Side-chain swaps in an antibody Fv against a DUF2188 protein

The starting design was an antibody Fv set against the strands and adjoining loops of a DUF2188 domain-containing protein from Amycolatopsis. All structures and binding effects here came from computation, not measurement.

Target: MAEGDVHTYYEDGLWKNRVEGGRRASNTSPRRVDAVLAGRQIARKRRVGHFVHTPEGEVETERDFRPRRTER

Starting design: VH: QVQLQESGPGLVKPSQTLSLSCTVSGGSISSILYYWSWIRQYPGKGLEWIGYIDYRGRTNYNPSLKSRITISQHTSENQFSLKLNSVTVADTAVYYCARNPVISPGPFAFGIWGQGTMVTVSS VL: QSVLTQPPSASGSPGQSVTISCTGTSSDFGDDDYVSWYQHHPGKAPKLIISEDSKRPSGVPDRFSGSKSGNTASLTVSGLQAEDEAEYYCSSYLRNGTTVFGGGTKLTVL

Backbone model:
């Protein structure tokens, strides 16, 4: 699974980043801002989507770094 | 609360295509929080994962079945489907649809299942 | 798909404890690999009883516990009751995006 999206989420008192298809979190931070920035950089480099979740698990924001092509 | 319900014919002749649908209620098939899976249990054997479809319509299939499987998303009906081509008696099983989270509380933990539908492959 | 090996059967008397193992190759299990456990009574859907090695979903009795050490996960059922007689499956998510189940363990309550 080479093109999994990145999710920034809250679990067990920490903000975490996970790439889909990864079995555990890629990195963690006590601060949401730091985790969001780290997750964004991962998604940008991998050219995938980046979803940020609320502490309750709902999707709050999406940024799309997937390669541009005809009308995605 | 989210519920899943399988539907489809209970009897299929050999060499035909098995077609099942799973209707999702109390939630959305388009949620980015979940994958939607098919799992079966052949009589006298354990559970076998068939495959899933994700929120982008991407699929992953059990390699042993991959050449015969199609899982599709039907967003307007809030359903996803399984087609299994060229069935034989070995495909006789109880077929379940299930939901598993993309991220938390642990990916690929199937917390919500349909009740299952028995499919018999026989002449 | 024999990645996960479980004993085919286990048994215990009411009130006792039983432990069911689930063993993979070292490449399949390590600190990065989660295991989940399912209880399956004939005629019903499987029920998730343990996720992420040791977490119990809401509504699952605390007499069910899970652990993982190295390439072996364990499900322990304490205070064994008649309704615990069922098949138990471990499951894991592989690196290639596929899910596998162990072969199942039939738990008999004596």
């Amino acid at each position: 699974m080479a093109e999994g999206d990145v999710h920034t989420y809250y679990e067990d008192g920490l903000w975490k980043n996970r790439v889909e298809g990864g079995r555990r979190a890629s990195n963690t931070s006590p601060r949401r801002v730091d985790a969001v920035l780290a997750g964004r950089q991962i998604a940008r480099k991998r050219r995938v989507g980046h979803f940020v979740h609320t502490p309750e698990g709902e999707v709050e924001t999406e940024r799309d770094f997937r390669p541009r092509r005809t009308e995605r | 609360q989210v519920q899943l319900q399988e539907s489809g014919p209970g009897l299929v002749k050999p060499s035909q295509t098995l077609s099942l649908s799973c209707t999702v209620s109390g939630g959305s098939i388009s949620s980015i929080l979940y994958y939607w899976s098919w799992i079966r249990q052949y009589p006298g054997k354990g559970l076998e994962w068939i495959g899933y479809i994700d929120y982008r319509g991407r699929t992953n299939y059990n390699p042993s079945l991959k050449s015969r499987i199609t899982i599709s998303q039907h967003t307007s009906e809030n359903q996803f489907s399984l087609k299994l081509n060229s069935v034989t008696v070995a495909d006789t099983a109880v077929y379940y649809c299930a939901r598993n989270p993309v991220i938390s509380p642990g990916p690929f933990a199937f917390g919500i299942w349909g009740q299952g539908t028995m499919v018999t492959v026989s002449s | 798909q024999s990645v996960l090996t479980q004993p085919p059967s286990a048994s215990g008397s009411p009130g006792q404890s039983v432990t069911i193992s689930c063993t993979g190759t070292s490449s399949d299990f390590g600190d990065d690999d989660y295991v989940s456990w399912y209880q399956h009574h004939p005629g019903k859907a499987p029920k998730l009883i343990i996720s992420e090695d040791s977490k119990r979903p809401s509504g699952v009795p605390d007499r069910f516990s899970g652990s993982k050490s190295g390439n072996t996960a364990s499900l322990t059922v304490s205070g064994l009751q008649a309704e615990d007689e069922a098949e138990y499956y471990c499951s894991s998510y592989l690196r290639n995006g596929t899910t596998v189940f162990g072969g199942g363990t039939k738990l008999t309550v004596l």

H: and L: mark the binder's heavy and light chains, and target residues have no prefix. Numbering is sequential along each chain, not by an antibody scheme.

CDR-H3 lay across the strand residues H7, Y9 and R18, while CDR-H1 rested on F51 and V59. CDR-H2 faced the acidic loop residues D5 and E20, and the light chain mainly met the loop bearing R23 and R24. Each step altered the best design so far, called the parent.

1. The first step combined H:I32V, H:S104K and L:Y34Q. H:I32 had rested on F51 and V59, H:S104 had hydrogen-bonded to E11, and L:Y34 to R24. The variant was predicted to outperform the parent and replaced it. The valine kept both hydrophobic partners, the lysine reached Y9 and hydrogen-bonded to the Y10 backbone, and the glutamine only grazed R23. L:D32 traded its backbone bond to R24 for a salt bridge. Lysine's reach may have helped, but no swap was isolated.

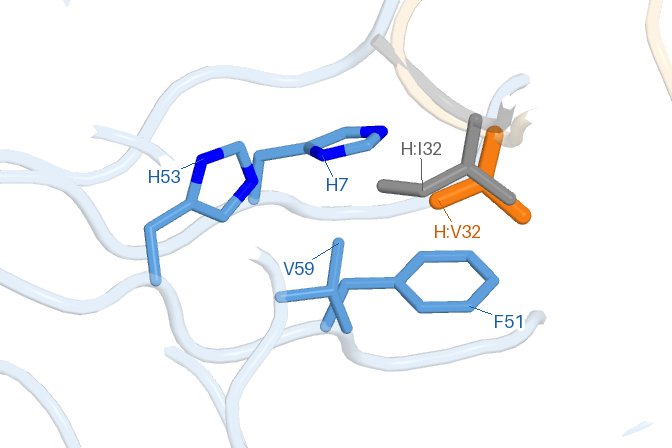
H:I32V beside H7, F51, H53 and V59, with the old side chain gray, the new one orange and target residues blue. Dashes in these pictures mark polar contacts in a single prediction; some don't hold up in repeat predictions, and the text doesn't count them.

2. Next came H:L33Q, H:R56E and L:D32L. H:L33 had touched V59, H:R56 had paired with D5 while lying against R66, and L:D32 had paired with R24. The prediction was sharply reduced binding, and the parent stayed. The complex could not be modelled reliably. Removing salt bridges and placing a carboxylate near D5 were plausible causes.

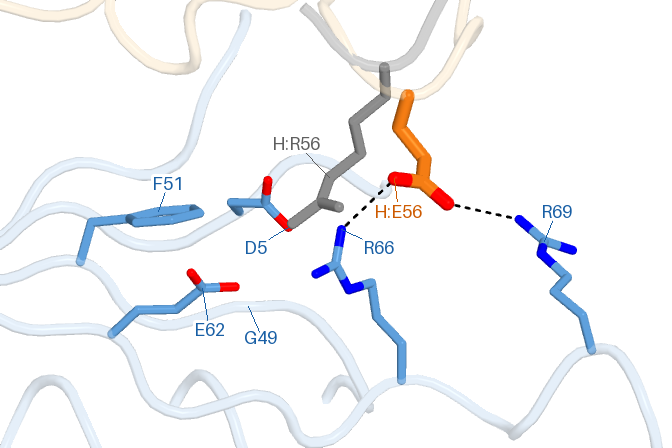
H:R56E with D5, F51, E62 and R66.

3. H:D54S replaced an aspartate close to E20, and H:F110L changed a CDR-H3 residue without lasting target contact. The pair was expected to strengthen the complex and was carried forward. Neither new residue engaged the target steadily, and both the H:R58 bridge to D5 and the H:K104 contact with Y9 disappeared. Relief of repulsion from E20 seemed the simplest reading, though H:F110L may have contributed.

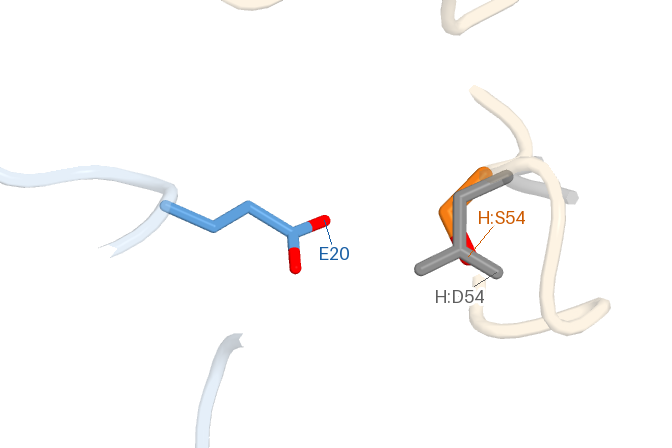
H:D54S next to E20.

4. H:K104T, L:D32N and L:D33R went in together. H:K104 had bonded to the Y10 backbone, L:D32 had brushed R23 and R24, and L:D33 had formed a salt bridge with R23. In the model this looked like a setback, and it was dropped. The threonine scarcely reached E11, the asparagine lay on R24, and the arginine met R23. Turning that attraction into repulsion probably hurt, as may losing the Y10 bond.

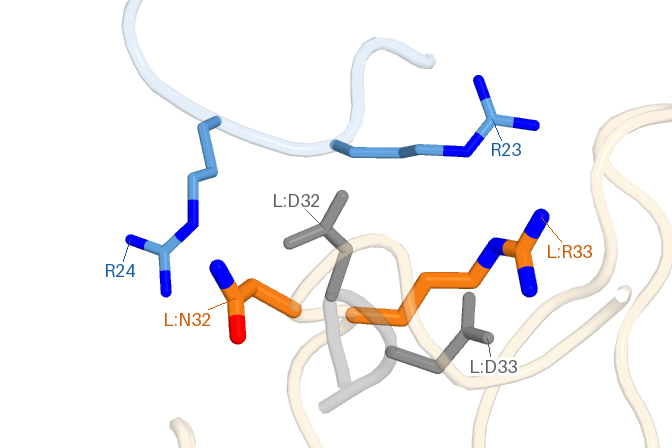
L:D32N and L:D33R with R23 and R24.

5. H:R56L alone replaced the arginine that paired with D5 and leaned on R66. The computed grip loosened, so the arginine stayed. Leucine made only glancing contact with either, while H:V32 left V59 and H:Y55 left F51. The salt bridge apparently outweighed any cost of a positive charge beside R66.

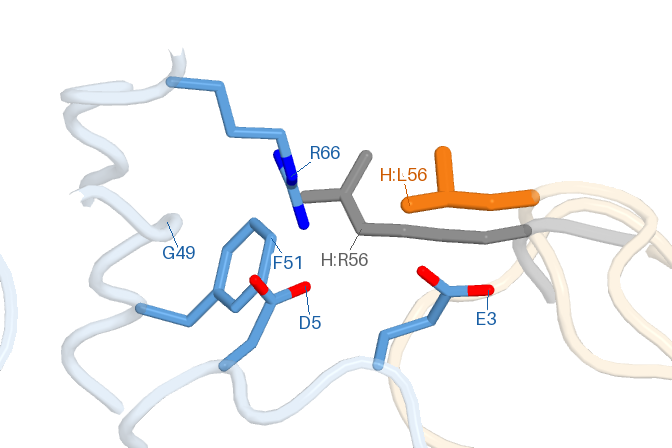
H:R56L among E3, D5, F51 and R66.

6. H:Y35T shortened a CDR-H1 tyrosine that lay against E20 and hydrogen-bonded to it. Predicted binding was about flat, and the parent was retained. Threonine hardly reached E20, and H:Y55 lost its bond there too. CDR-H1 left V59, but H:V32 gained H7 and L:Y93 settled against R23. Either these compensated, or the polar contacts with E20 were worth little.

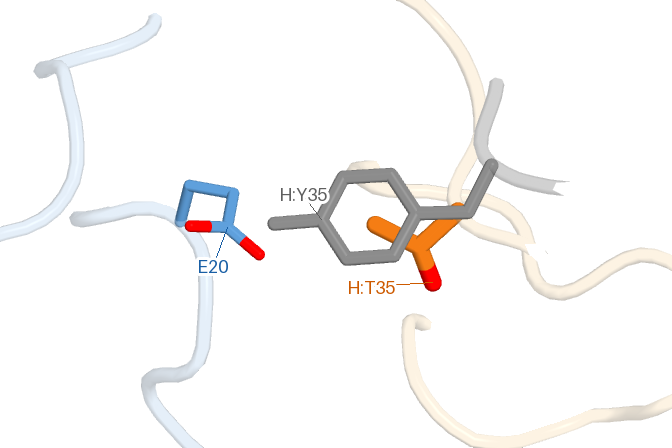
H:Y35T next to E20.

7. H:G111D added a side chain at a CDR-H3 position with no stable target contact. The variant was predicted to beat the parent and took its place. The aspartate also stayed off the target, although H:K104 now lay against E11. An effect on loop shape or overall charge was possible, but the contacts did not settle it.

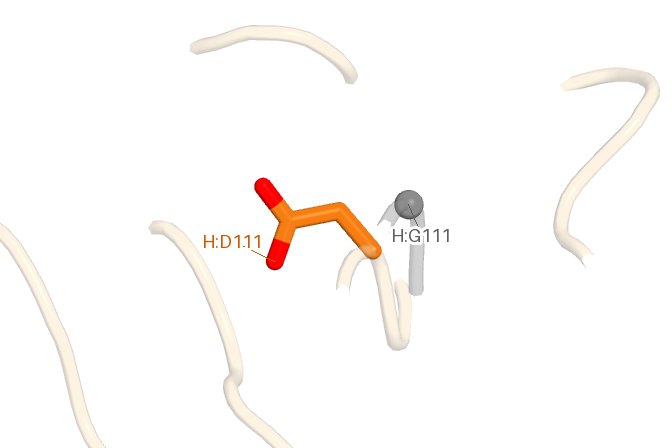
H:G111D, with no target residue near enough to draw.

8. H:I103W enlarged the CDR-H3 residue seated on H7, Y9 and R18. The calculation gave much weaker binding, and the swap was discarded. Tryptophan kept Y9 but exchanged H7 and R18 for H53 and G57. CDR-H1 lost V59, and H:K104 its bond to Y10. The indole was probably too bulky for this seat.

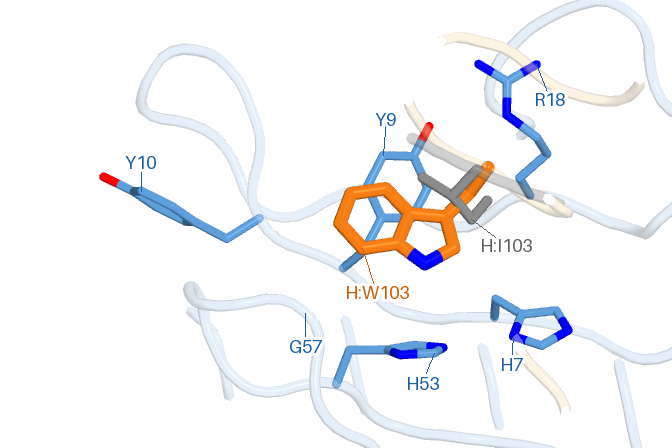
H:I103W with H7, Y9, R18, H53 and G57.

9. This step joined H:V32I, H:I103L and L:R95S. H:V32 had touched F51 and V59, H:I103 had covered H7, Y9 and R18, and L:R95 had lain along R23. The set was expected to weaken the complex greatly and was not kept. H:I32 held the same partners, H:L103 traded R18 for H53, and L:S95 barely reached R23. H:K104 also lost Y10 and E11. Side-chain branching at H:103 may matter, though the other swaps confounded this.

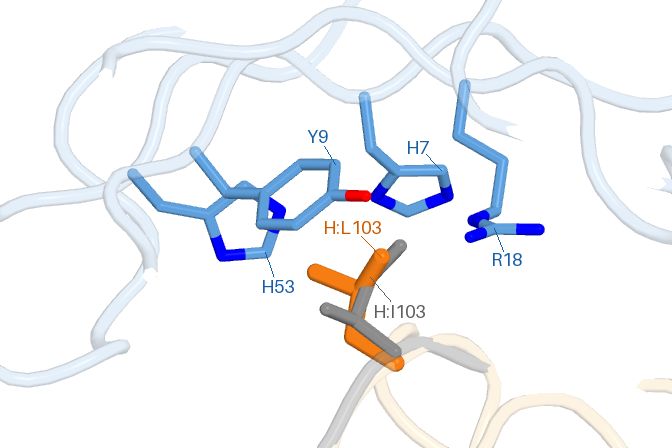
H:I103L with H7, Y9, R18 and H53.

10. H:V102H put an imidazole where valine had sat against H7 and E20. The modelled mutant looked far poorer, and the valine stayed. Histidine touched the same residues, but H:Y55 left F51, L:D32 left R23, and L:E52 lost a salt bridge to R18. Despite some new contacts nearby, the larger, more polar ring may have shifted how the Fv sat.

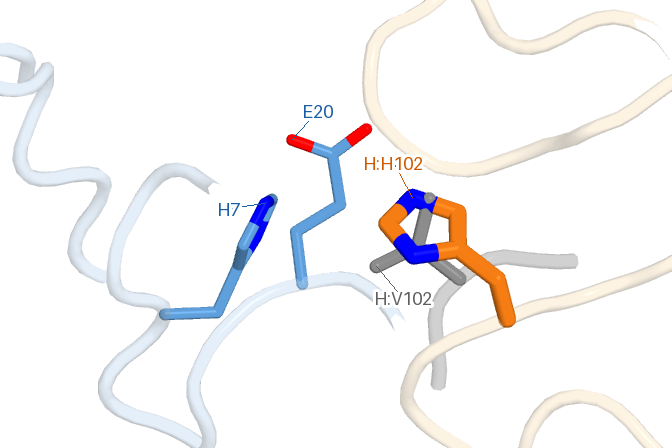
H:V102H with H7 and E20.

11. H:R56Q, H:V102R and L:R95Y changed, respectively, the partner of D5, the residue on H7 and E20, and a neighbor of R23. The predicted grip slackened severely, and the parent stood. No trustworthy pose emerged. Crowding at H:102 and loss of the D5 bridge would both fit the earlier single swaps.

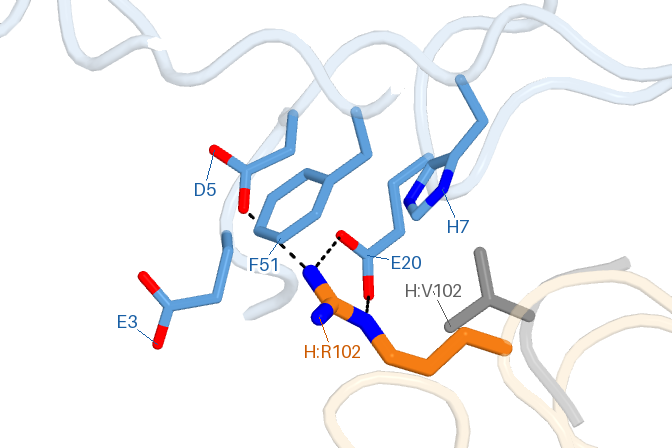
H:V102R with D5, H7, E20 and F51.

12. H:L33F and H:I103V altered the leucine on V59 and the isoleucine on H7, Y9 and R18. Computed binding fell steeply, so neither was kept. Phenylalanine spread over H53, G57, E58 and V59, while H:V32 lost V59. H:V103 retained the isoleucine's partners. The ring may have displaced its neighbor, or the valine filled its seat less well; the contacts could not distinguish these.

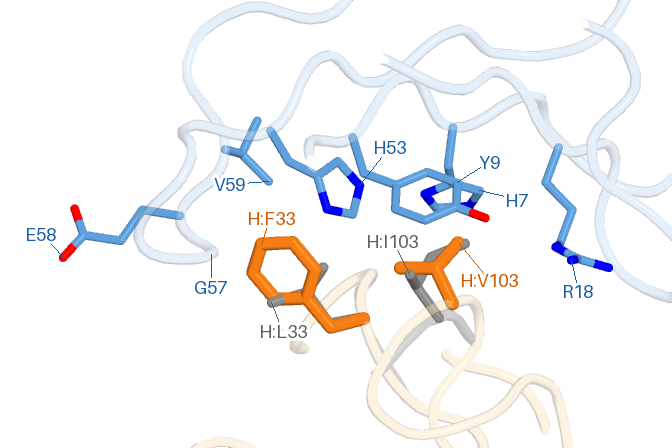
H:I103V and H:L33F with H7, Y9, R18, H53 and V59.

13. H:Y55L came with L:Y93R. H:Y55 had hydrogen-bonded to D5 and E20 and touched F51, while L:Y93 had rested on G21, with a backbone bond to R23. The parent was predicted to remain much the better binder and was kept. Leucine had no lasting target contact, and arginine kept the backbone bond but left G21. Losing the ring and hydroxyl of H:Y55 probably mattered, though added positive charge near R23 could also have hurt.

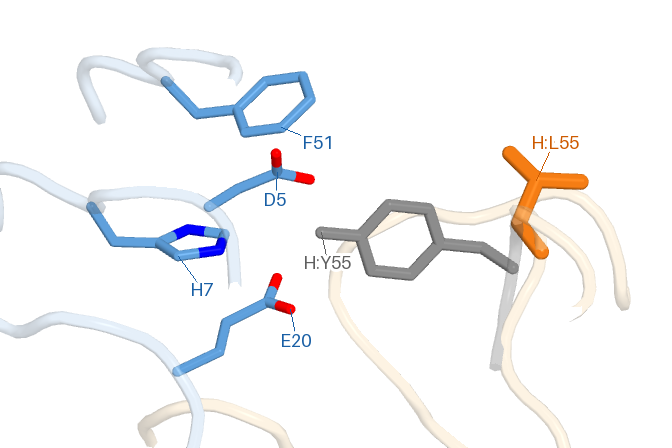
H:Y55L with D5, H7, E20 and F51.

14. H:F108L replaced a CDR-H3 ring lying over E20 and G21. The prediction was reduced binding, and phenylalanine stayed. Leucine held G21 but lost E20, with no changes elsewhere, suggesting that this loop was better covered by a broad, flat side chain.

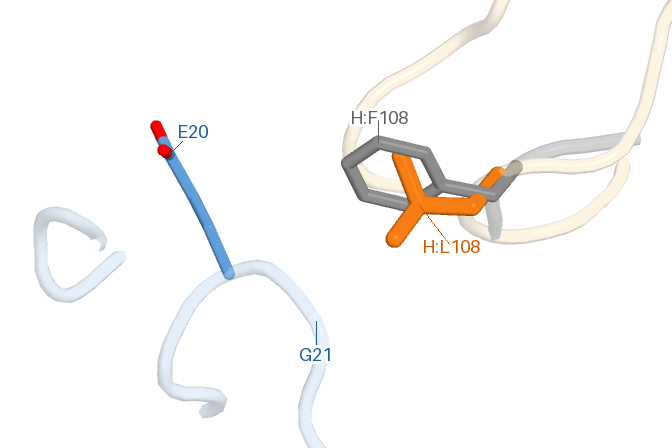
H:F108L with E20 and G21.

15. H:L33I moved the branch point of a side chain touching V59. It was expected to weaken the complex and was set aside. Isoleucine met H53 instead, and H:Y35 no longer lay against E20. A new salt bridge from H:R58 to E3 did not make up the difference. Shape seemed to count here beyond hydrophobicity.

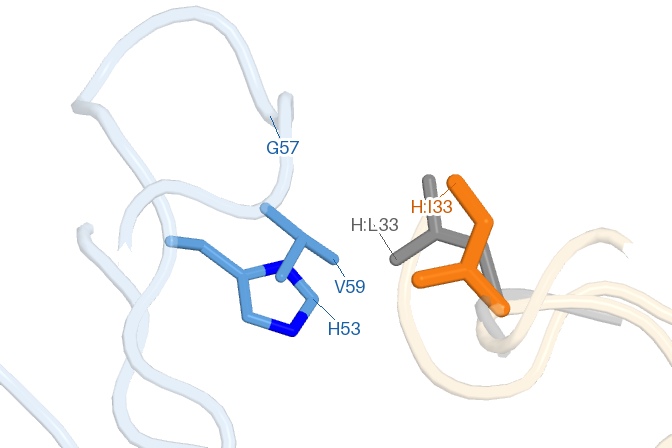
H:L33I with H53, G57 and V59.

16. H:R56K exchanged the arginine against D5 and R66 for another cation. The mutant looked like a step backward in the model, and the parent stayed. Lysine kept the D5 bridge and bonded to the E3 backbone, but no longer nestled against R66 despite remaining near its charge. L:E52 also lost R18. Arginine's flat guanidinium probably offered a fit that charge alone could not.

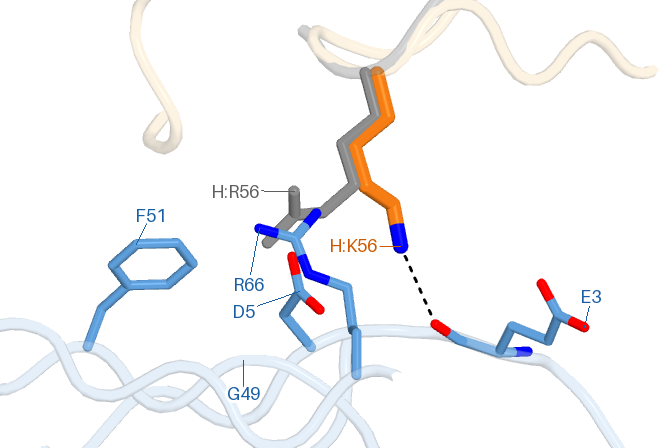
H:R56K among E3, D5, F51 and R66.

17. H:I103M and L:R95W changed the isoleucine on H7, Y9 and R18 and the arginine along R23. The modelled grip became far looser, and both were rejected. Methionine traded R18 for H53, tryptophan only skimmed R23, and CDR-H1 left V59. This resembled step 9, but again either position could have been responsible.

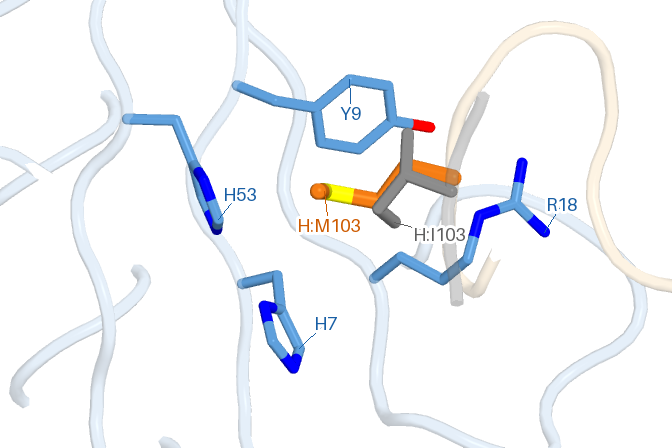
H:I103M with H7, Y9, R18 and H53.

The best design overall was the parent from step 7, carrying H:I32V, H:D54S, H:S104K, H:F110L, H:G111D and L:Y34Q. It was predicted to bind far better than the start, with a confidently modelled interface.

Final design: VH: QVQLQESGPGLVKPSQTLSLSCTVSGGSISSVLYYWSWIRQYPGKGLEWIGYISYRGRTNYNPSLKSRITISQHTSENQFSLKLNSVTVADTAVYYCARNPVIKPGPFALDIWGQGTMVTVSS VL: QSVLTQPPSASGSPGQSVTISCTGTSSDFGDDDQVSWYQHHPGKAPKLIISEDSKRPSGVPDRFSGSKSGNTASLTVSGLQAEDEAEYYCSSYLRNGTTVFGGGTKLTVL

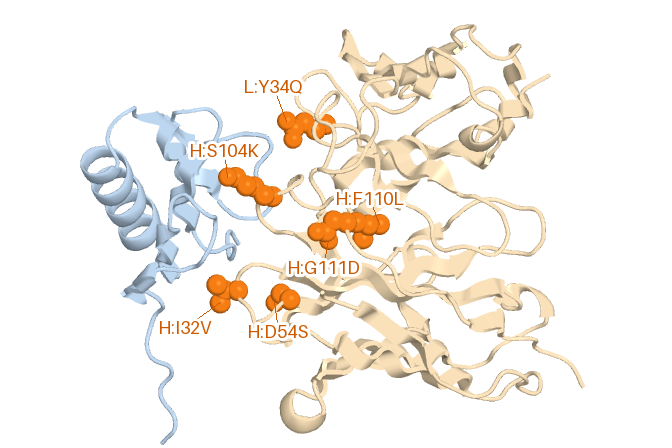
The whole final complex, with the target pale blue, the binder pale orange and side chains that differ from the start as orange spheres.

The predictions favored compact, branched hydrophobes over H7, Y9, R18 and E20: valine at H:102 and isoleucine at H:103, where single swaps to larger rings cost heavily. Around them, they favored leucine at H:33 against V59, an aromatic ring at H:108 over E20 and G21, and arginine rather than lysine or leucine at H:56 beside D5. Tyrosine at H:55, lysine at H:104 and aspartate at L:33 also appeared useful, though only from combined swaps, whereas H:35 tolerated threonine.

The modelled results argued against extra bulk at the center and, less directly, against an acid at H:54 near E20 or new arginines facing R23. Charge was not a sufficient guide, since L:R95 sat beside R23 in the best design. Nor was chemical similarity, since even conservative swaps at H:33 and H:56 weakened predicted binding.